Mutating a nanobody against an Acidimicrobiales protein

The starting design was a nanobody (VHH) that sat with its CDR2 across the strands and an adjoining helix of the target, an unannotated protein from Acidimicrobiales, or possibly one domain of it. All structures and binding outcomes here are computed predictions, and none was measured.

Target sequence: MNTEADVVWVDGHSDYGHAFEVFWEKYGREVGPKTTVLILGDARNNYHASQSWVIKEMSKKARHVYWLNPEPKAYWDTGDSIVSDYGAHTDGVFECRNLRQLEKFVDILE

Starting nanobody: QVQLQESGGGLVQAGGSLRLSCAASGSISNHNPAGWYRQAPGKQREFVAISRKSITLYAGSVKGRFTISRDNAKNTVYLQMNSLEPEDTAVYYCNVLKDGTEYWGQGTQVTVSA

The predicted pose of the binder on its target:
Amino acid sequence: MNTEADVVWVDGHSDYGHAFEVFWEKYGREVGPKTTVLILGDARNNYHASQSWVIKEMSKKARHVYWLNPEPKAYWDTGDSIVSDYGAHTDGVFECRNLRQLEKFVDILE
Amino acid sequence: QVQLQESGGGLVQAGGSLRLSCAASGSISNHNPAGWYRQAPGKQREFVAISRKSITLYAGSVKGRFTISRDNAKNTVYLQMNSLEPEDTAVYYCNVLKDGTEYWGQGTQVTVSA
């Protein structure tokens, strides 16, 4: 996964807090100033505990922390979506649901 | 110029699986974003899955059931569809973005019966 100045991907599914804790236990010590962390998902946490402190720790150690959200922006922070809670600890949250959006984001990484 | 040809569609019962293939006539690589979209009768084409390198993103309605993958040696993009539901019935289109141009296939019909 992370070997150098690499991009590390995290996907939370429906329990992002758990996914973040598992990620941090397994890979947290690999995150460093050359690491870019990409978090993928709609931030629909099914009303579980957010565990947003993990993103805060990522942000302290990583070069960048970005979030890609495949939902239309209008749906962010609706229902169990907590995009703003998680996003507050990132360098940016980007809508990514078509090829042009994905290409545009990848161009930012380069 | 890239031409895309989808295959693998068909009729399947709910709960079943299908694997769609999208063969490209020209060279495509990990750097070219690729995706799958679908269109049910009377509806707009909707996002299903997109991929570039290790980045994959899915519509919420298919997450956990569908997997996009690619074999660049064969210039082919795949969509593995598991736990199919009647609501997945649609024409499925693949597309690829190369050198600023989006290329689309002709589509393959997927029909999921109750």

Numbering runs sequentially along each chain and follows no antibody scheme. In CDR2, I50, R52, S54, I55 and L57 covered a largely hydrophobic target surface that included W9, L38, L40 and L68 on the strands and L102 and V106 on the helix. The binder's P33 in CDR1 and N95, L97 and G100 in CDR3 gathered around the target's L99, R100 and E103 at the start of that helix. From the framework, F47 rested on target P70 and R97, and K63 reached target H13.

1. The first candidate changed CDR3 with L97W+G100Q+E102Y. The binder's L97 had lain against target L99, R100 and E103, G100 had made a backbone hydrogen bond to target R100, and E102 had grazed target L99 and R100. The result was likely on par with the starting design, which was kept. The nanobody docked differently, however. Its W97 and Y102 settled against target W9, F23 and Y27 and hydrogen-bonded to the backbone at D11 and W9 respectively, while its Q100 met target A19 and V22. The new aromatic rings seem to have found another patch without improving on the original.

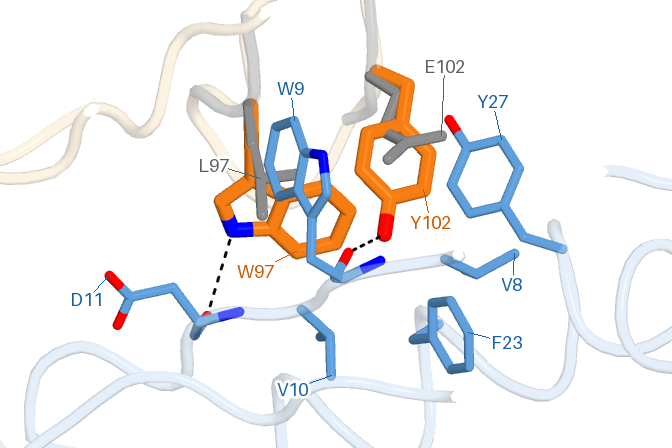
L97W and E102Y near target W9, D11, F23 and Y27, with the old binder laid onto the new pose, old side chains in gray, new ones in orange and target residues in blue. Here and below, any dashes link polar atoms that lie close in one sampled model; the text goes by what most predictions agree on, which may be fewer bonds.

2. S54Y replaced a small CDR2 residue that touched target W9. I'd call it a heavy loser for predicted binding. The candidate had no reliable placement on the target, so there were no contacts to explain the loss. This version of the loop may have been unable to accommodate the ring.

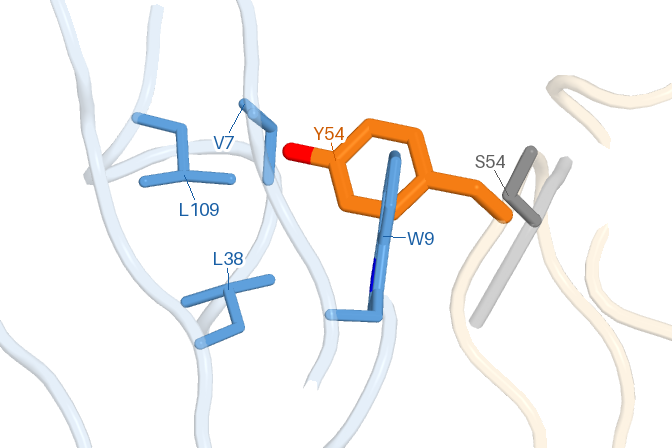
S54Y laid onto the earlier design's pose, near target V7, W9, L38 and L109.

3. Next came K53R, at a CDR2 position with no consistent target contact. Modelled binding was sharply diminished, and the complex could not be placed with confidence. The contacts do not explain so large an effect from a mutation that kept the charge.

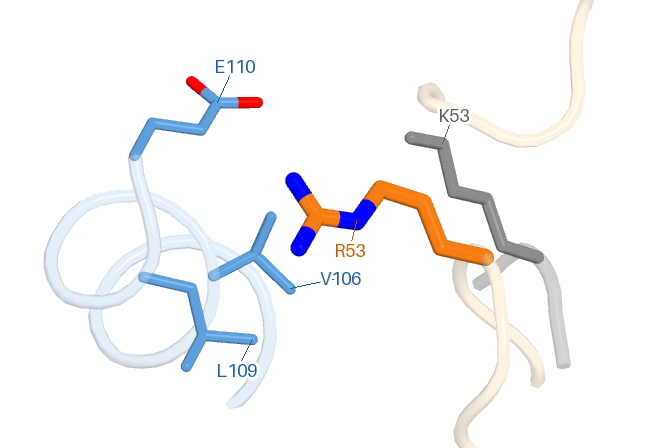
K53R laid onto the earlier design's pose, near target V106, L109 and E110.

4. I50L altered the CDR2 residue nestled against target C96, R97, N98, L99 and L102. This was likely a far poorer binder than the best design so far, and no dependable pose emerged. Leucine is as large and as hydrophobic as isoleucine but branches one carbon farther out, so I suspect this central site is sensitive to shape.

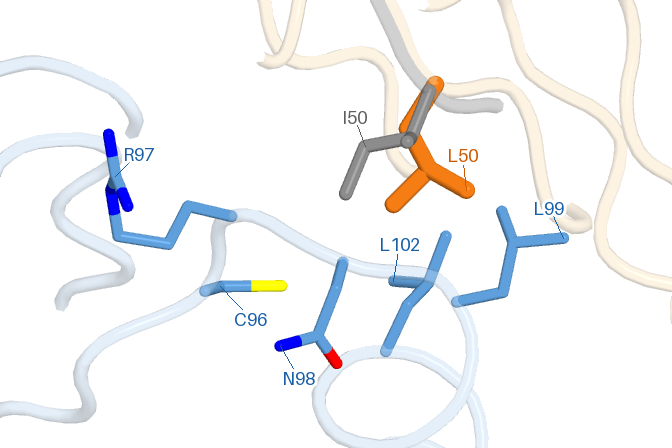
I50L laid onto the earlier design's pose, beside target C96, R97, N98, L99 and L102.

5. R52H changed an arginine that lay along target L102 and V106 and formed a salt bridge with E110. I'd call it a big winner for predicted binding, and it became the best design so far. H52 gave up the salt bridge but sat against target L102, E103 and V106. Elsewhere, the binder's K53 reached target V106, and its K63 gained hydrogen bonds to the backbone of target G12 and L40. A compact ring probably fitted the helix better than a long, flexible side chain, letting the whole surface settle.

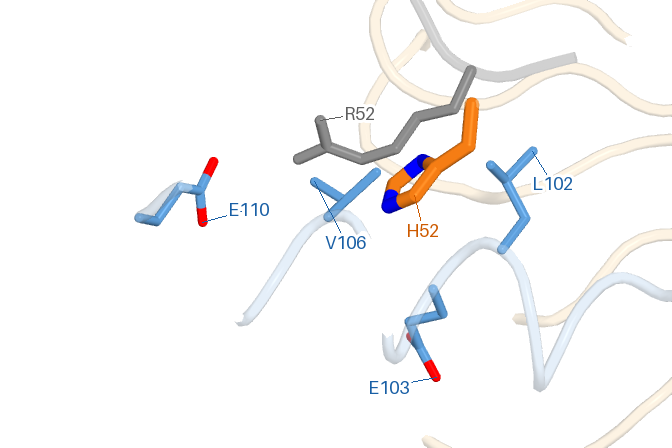
R52H beside target L102, E103, V106 and E110.

6. With H52 in place, S54A removed the hydroxyl from the serine next to target W9. Predicted binding was enhanced, and the mutation was carried forward. A54 touched the same tryptophan, so the contacts alone do not explain the gain. A methyl group may simply be easier to bury against an indole than a serine hydroxyl.

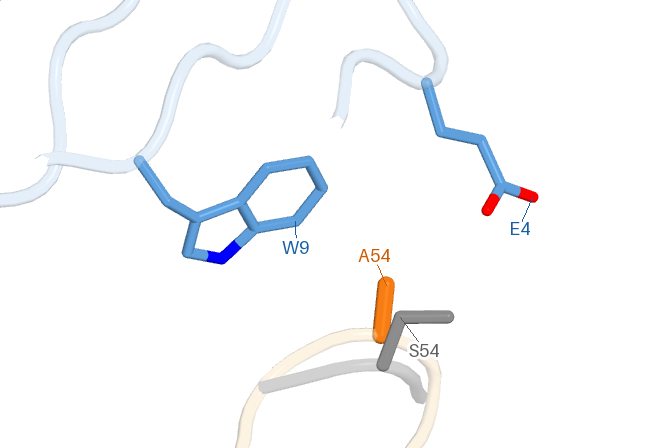
S54A near target E4 and W9.

7. I50P+I55V+L57A shrank three CDR2 side chains. At this stage I50 touched target R97, N98, L99 and L102, I55 touched W9, L38, L102 and F105, and L57 touched L40 and L68. The candidate was likely a much weaker binder than the best design so far. The pose shifted, leaving P50 just brushing target L102, V55 on V106 and A57 just brushing W9. The framework also lost its hold, with Y37, F47 and K63 parting from target R97, P70 and D11 respectively. The hydrophobic core was probably underfilled, though no single mutation can be blamed.

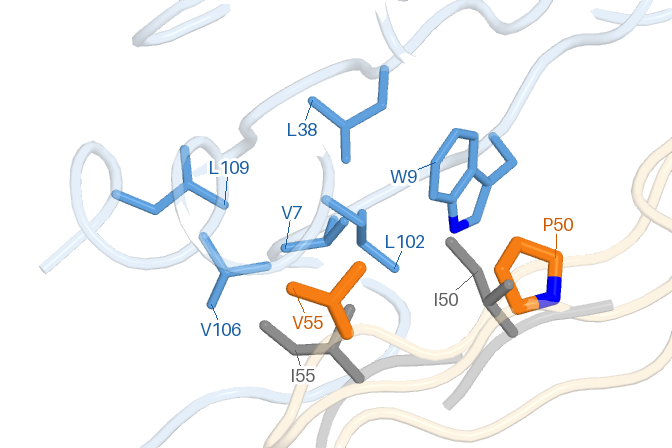
I55V and I50P near target W9, L38, L102 and V106, with the old binder laid onto the new pose.

8. L57F enlarged the leucine resting on target L40 and L68. I'd count it a major loser for modelled binding. F57 kept those partners and added target P70 and C96, but the binder's I50 lost target R97, and its K63 lost G12 and H13. The ring probably took up enough extra room to unseat other parts of the interface.

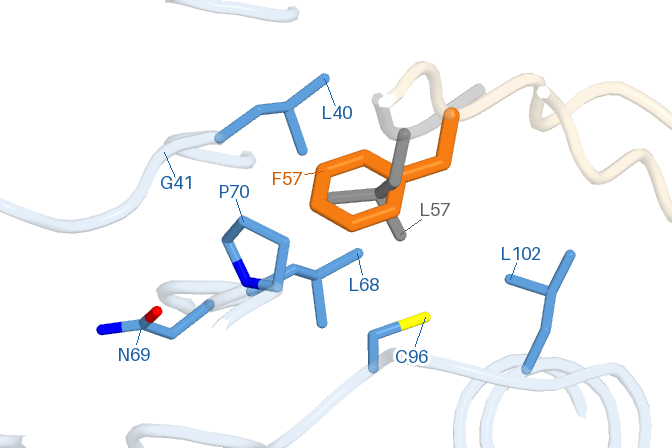
L57F among target L40, L68, P70 and C96.

9. K53R was tried again, now in a design where K53 leaned on target V106 and formed a salt bridge with E110. Predicted binding was essentially unaffected, and lysine stayed. R53 made the same contacts, as one might expect of another long, positive side chain. The contrast with candidate 3 suggests that the interface had become more tolerant once it carried H52 and A54.

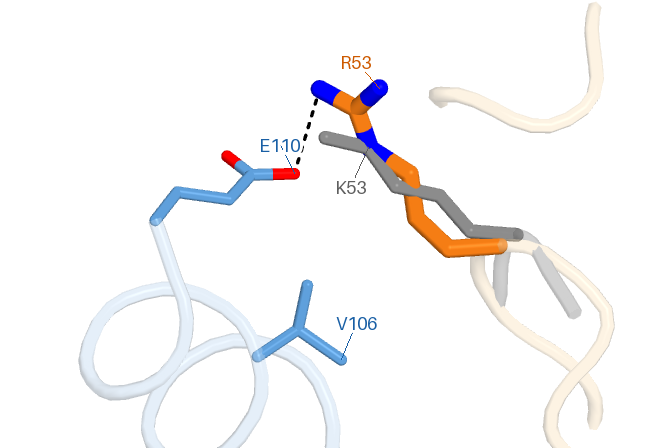
K53R beside target V106 and E110.

10. A34V+A54Y+E102T changed a residue in each CDR. The binder's A34 had grazed target L99, its A54 had touched W9, and its E102 had grazed L99 and R100. This was likely a better binder than the best design so far, and all three mutations were kept. V34 and T102 stayed marginal, while Y54 spread over target E4, V7, W9 and L109. The binder's I50 also regained target C96, and I55 reached L68. The tyrosine's broad coverage is a tempting explanation, but the mutations were not separated. Since tyrosine fared badly here in candidate 2, its value probably depends on the surrounding residues, perhaps H52.

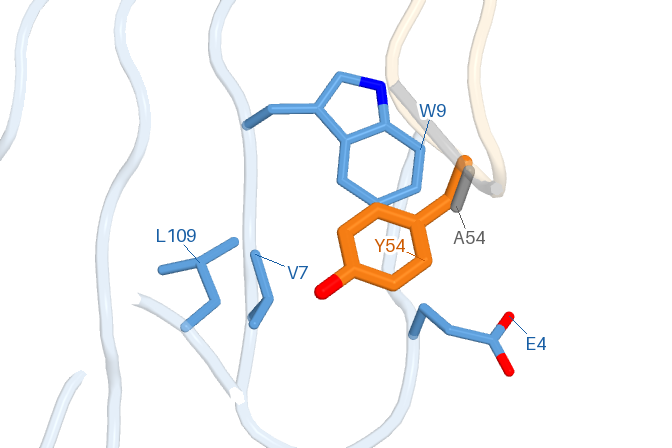
A54Y against target E4, V7, W9 and L109.

11. L57I moved the branch point of the side chain contacting target L40, L68 and C96. I'd call it a loser for predicted binding. I57 kept the same neighbours, yet the binder's I50 lost target C96, Y54 lost W9, and K63 lost its hydrogen bond to G12. Branching closer to the backbone may have nudged CDR2 out of its preferred seat.

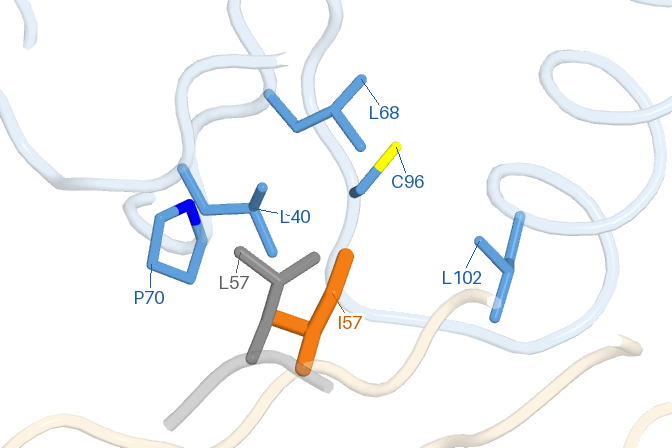
L57I among target L40, L68, P70 and C96.

12. H52G removed the ring lying against target L102, E103 and V106. Computed binding fell steeply, and no trustworthy pose remained. Glycine presumably left the helix uncovered and loosened the loop. That suggests histidine had contributed a fit of its own, beyond removing the arginine.

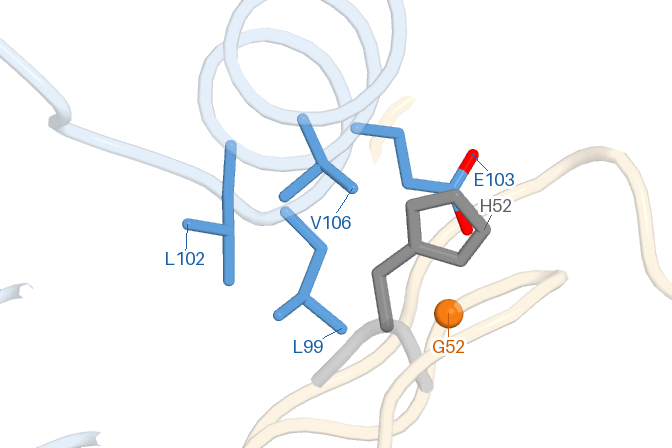
H52G beside target L99, L102, E103 and V106.

13. In P33N+T56N+Y58R, the CDR1 proline had sat against target L99 and E103, while T56 and Y58 in CDR2 had only skimmed target L40 and P70 respectively. The candidate was likely a far poorer binder than the best design so far, with no well-defined docking. Losing the proline's rigidity and nonpolar contact is a plausible cause, but either of the other mutations could have been responsible.

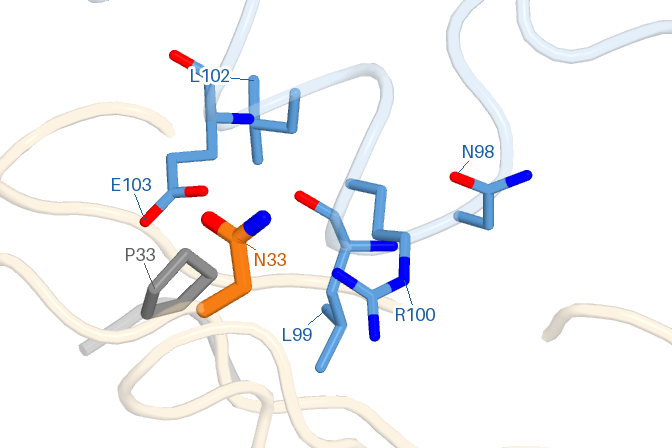
P33N laid onto the earlier design's pose, near target L99, R100 and E103.

14. T102W put a large ring at a CDR3 position that only brushed target L99 and R100. I'd call it a heavy loser for expected binding, and its placement on the target was uncertain. Such slight contacts explain little. Glutamate and threonine had both been accommodated, whereas tyrosine here had accompanied a different pose in candidate 1, so bulky aromatics may disturb this docking arrangement.

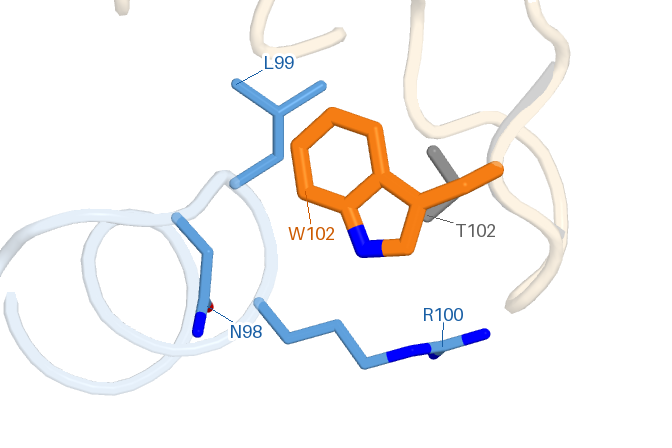
T102W laid onto the earlier design's pose, near target N98, L99 and R100.

15. L57K exchanged the leucine against target L40, L68 and C96 for a lysine. Predicted binding was greatly diminished, and the model found no convincing complex. Burying a charge among these nonpolar side chains would be costly, and an unbranched chain would probably fill the space poorly.

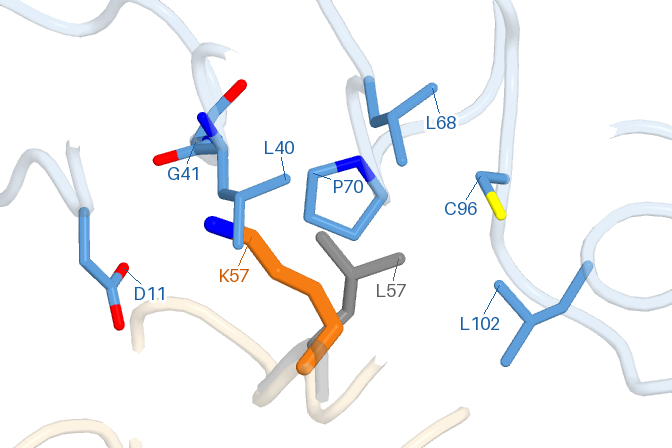
L57K laid onto the earlier design's pose, near target L40, L68, P70 and C96.

16. Y54L+L57F+T101Y came next. The binder's Y54 had covered target E4, V7, W9 and L109, L57 had met L40, L68 and C96, and T101 in CDR3 had grazed R100. This was likely a much poorer binder than the best design so far. L54 only skimmed target E4 and W9, F57 traded L68 for P70, and Y101 remained peripheral. The binder's F47, I55 and K63 also lost target R97, L68 and G12 respectively. L57F had done badly alone in candidate 8, so this loss cannot establish how much Y54 mattered.

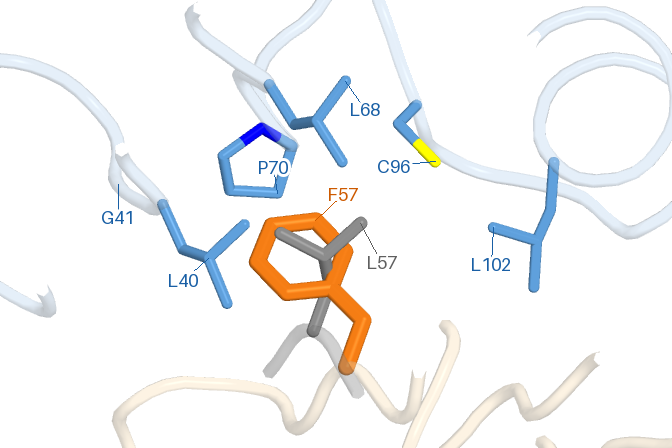
L57F among target L40, L68, P70 and C96.

17. S51G trimmed a CDR2 serine that made only glancing contact with target L102. I'd call it neutral for predicted binding, and serine was retained. G51 was just as marginal, while the binder's L57 picked up target P70 and its H52 lost E103. The serine side chain apparently contributed little.

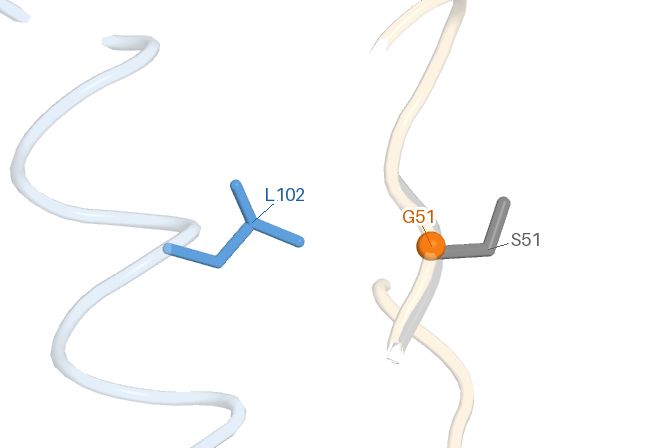
S51G near target L102.

The best design overall was candidate 10, which differed from the start by A34V+R52H+S54Y+E102T. It was predicted to bind far better than the starting nanobody, and its interface was modelled with confidence.

Final nanobody: QVQLQESGGGLVQAGGSLRLSCAASGSISNHNPVGWYRQAPGKQREFVAISHKYITLYAGSVKGRFTISRDNAKNTVYLQMNSLEPEDTAVYYCNVLKDGTTYWGQGTQVTVSA

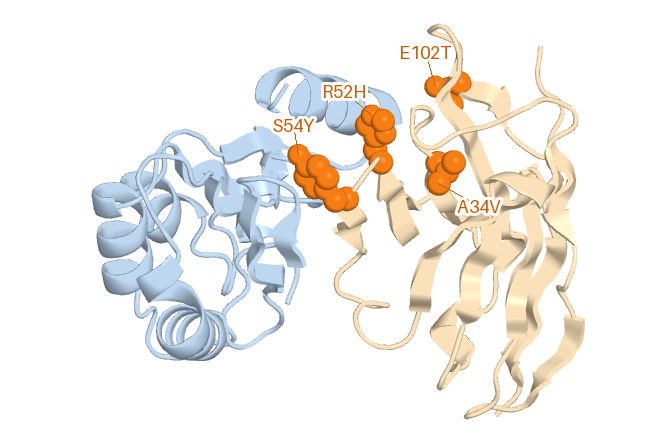
The whole final complex, with the target in pale blue, the binder in pale orange and the side chains that differ from the start as orange spheres.

For this target, the predictions favor a closely fitted hydrophobic CDR2. The core wants isoleucine at binder position 50, against the target stretch from C96 to L99 and L102, and leucine at 57, against target L40, L68 and C96. Between them, the binder's I55 covers target L38, L68, L102 and F105, although it was never varied alone. Position 52 favors the compact histidine ring on the helix over arginine or glycine, even at the cost of a salt bridge. With H52 present, lysine or arginine at 53 can pair with target E110. At 54, alanine was favored over serine, and tyrosine covered the target's W9 patch in the best combination, though it did poorly in the starting design.

Around this core, the favored model keeps the binder's P33, N95, L97 and G100 at the start of the target helix. Its framework contributes too, with Y37 and F47 at target R97, and K63 at target D11, G12 and H13. The predictions argue against changing the branching at binder position 50 or 57, putting a ring or a positive charge at 57, shrinking the core side chains together, or placing tryptophan at 102. They also caution that added contacts at one residue can cost contacts elsewhere, and that a mutation rejected in one background may be acceptable in another.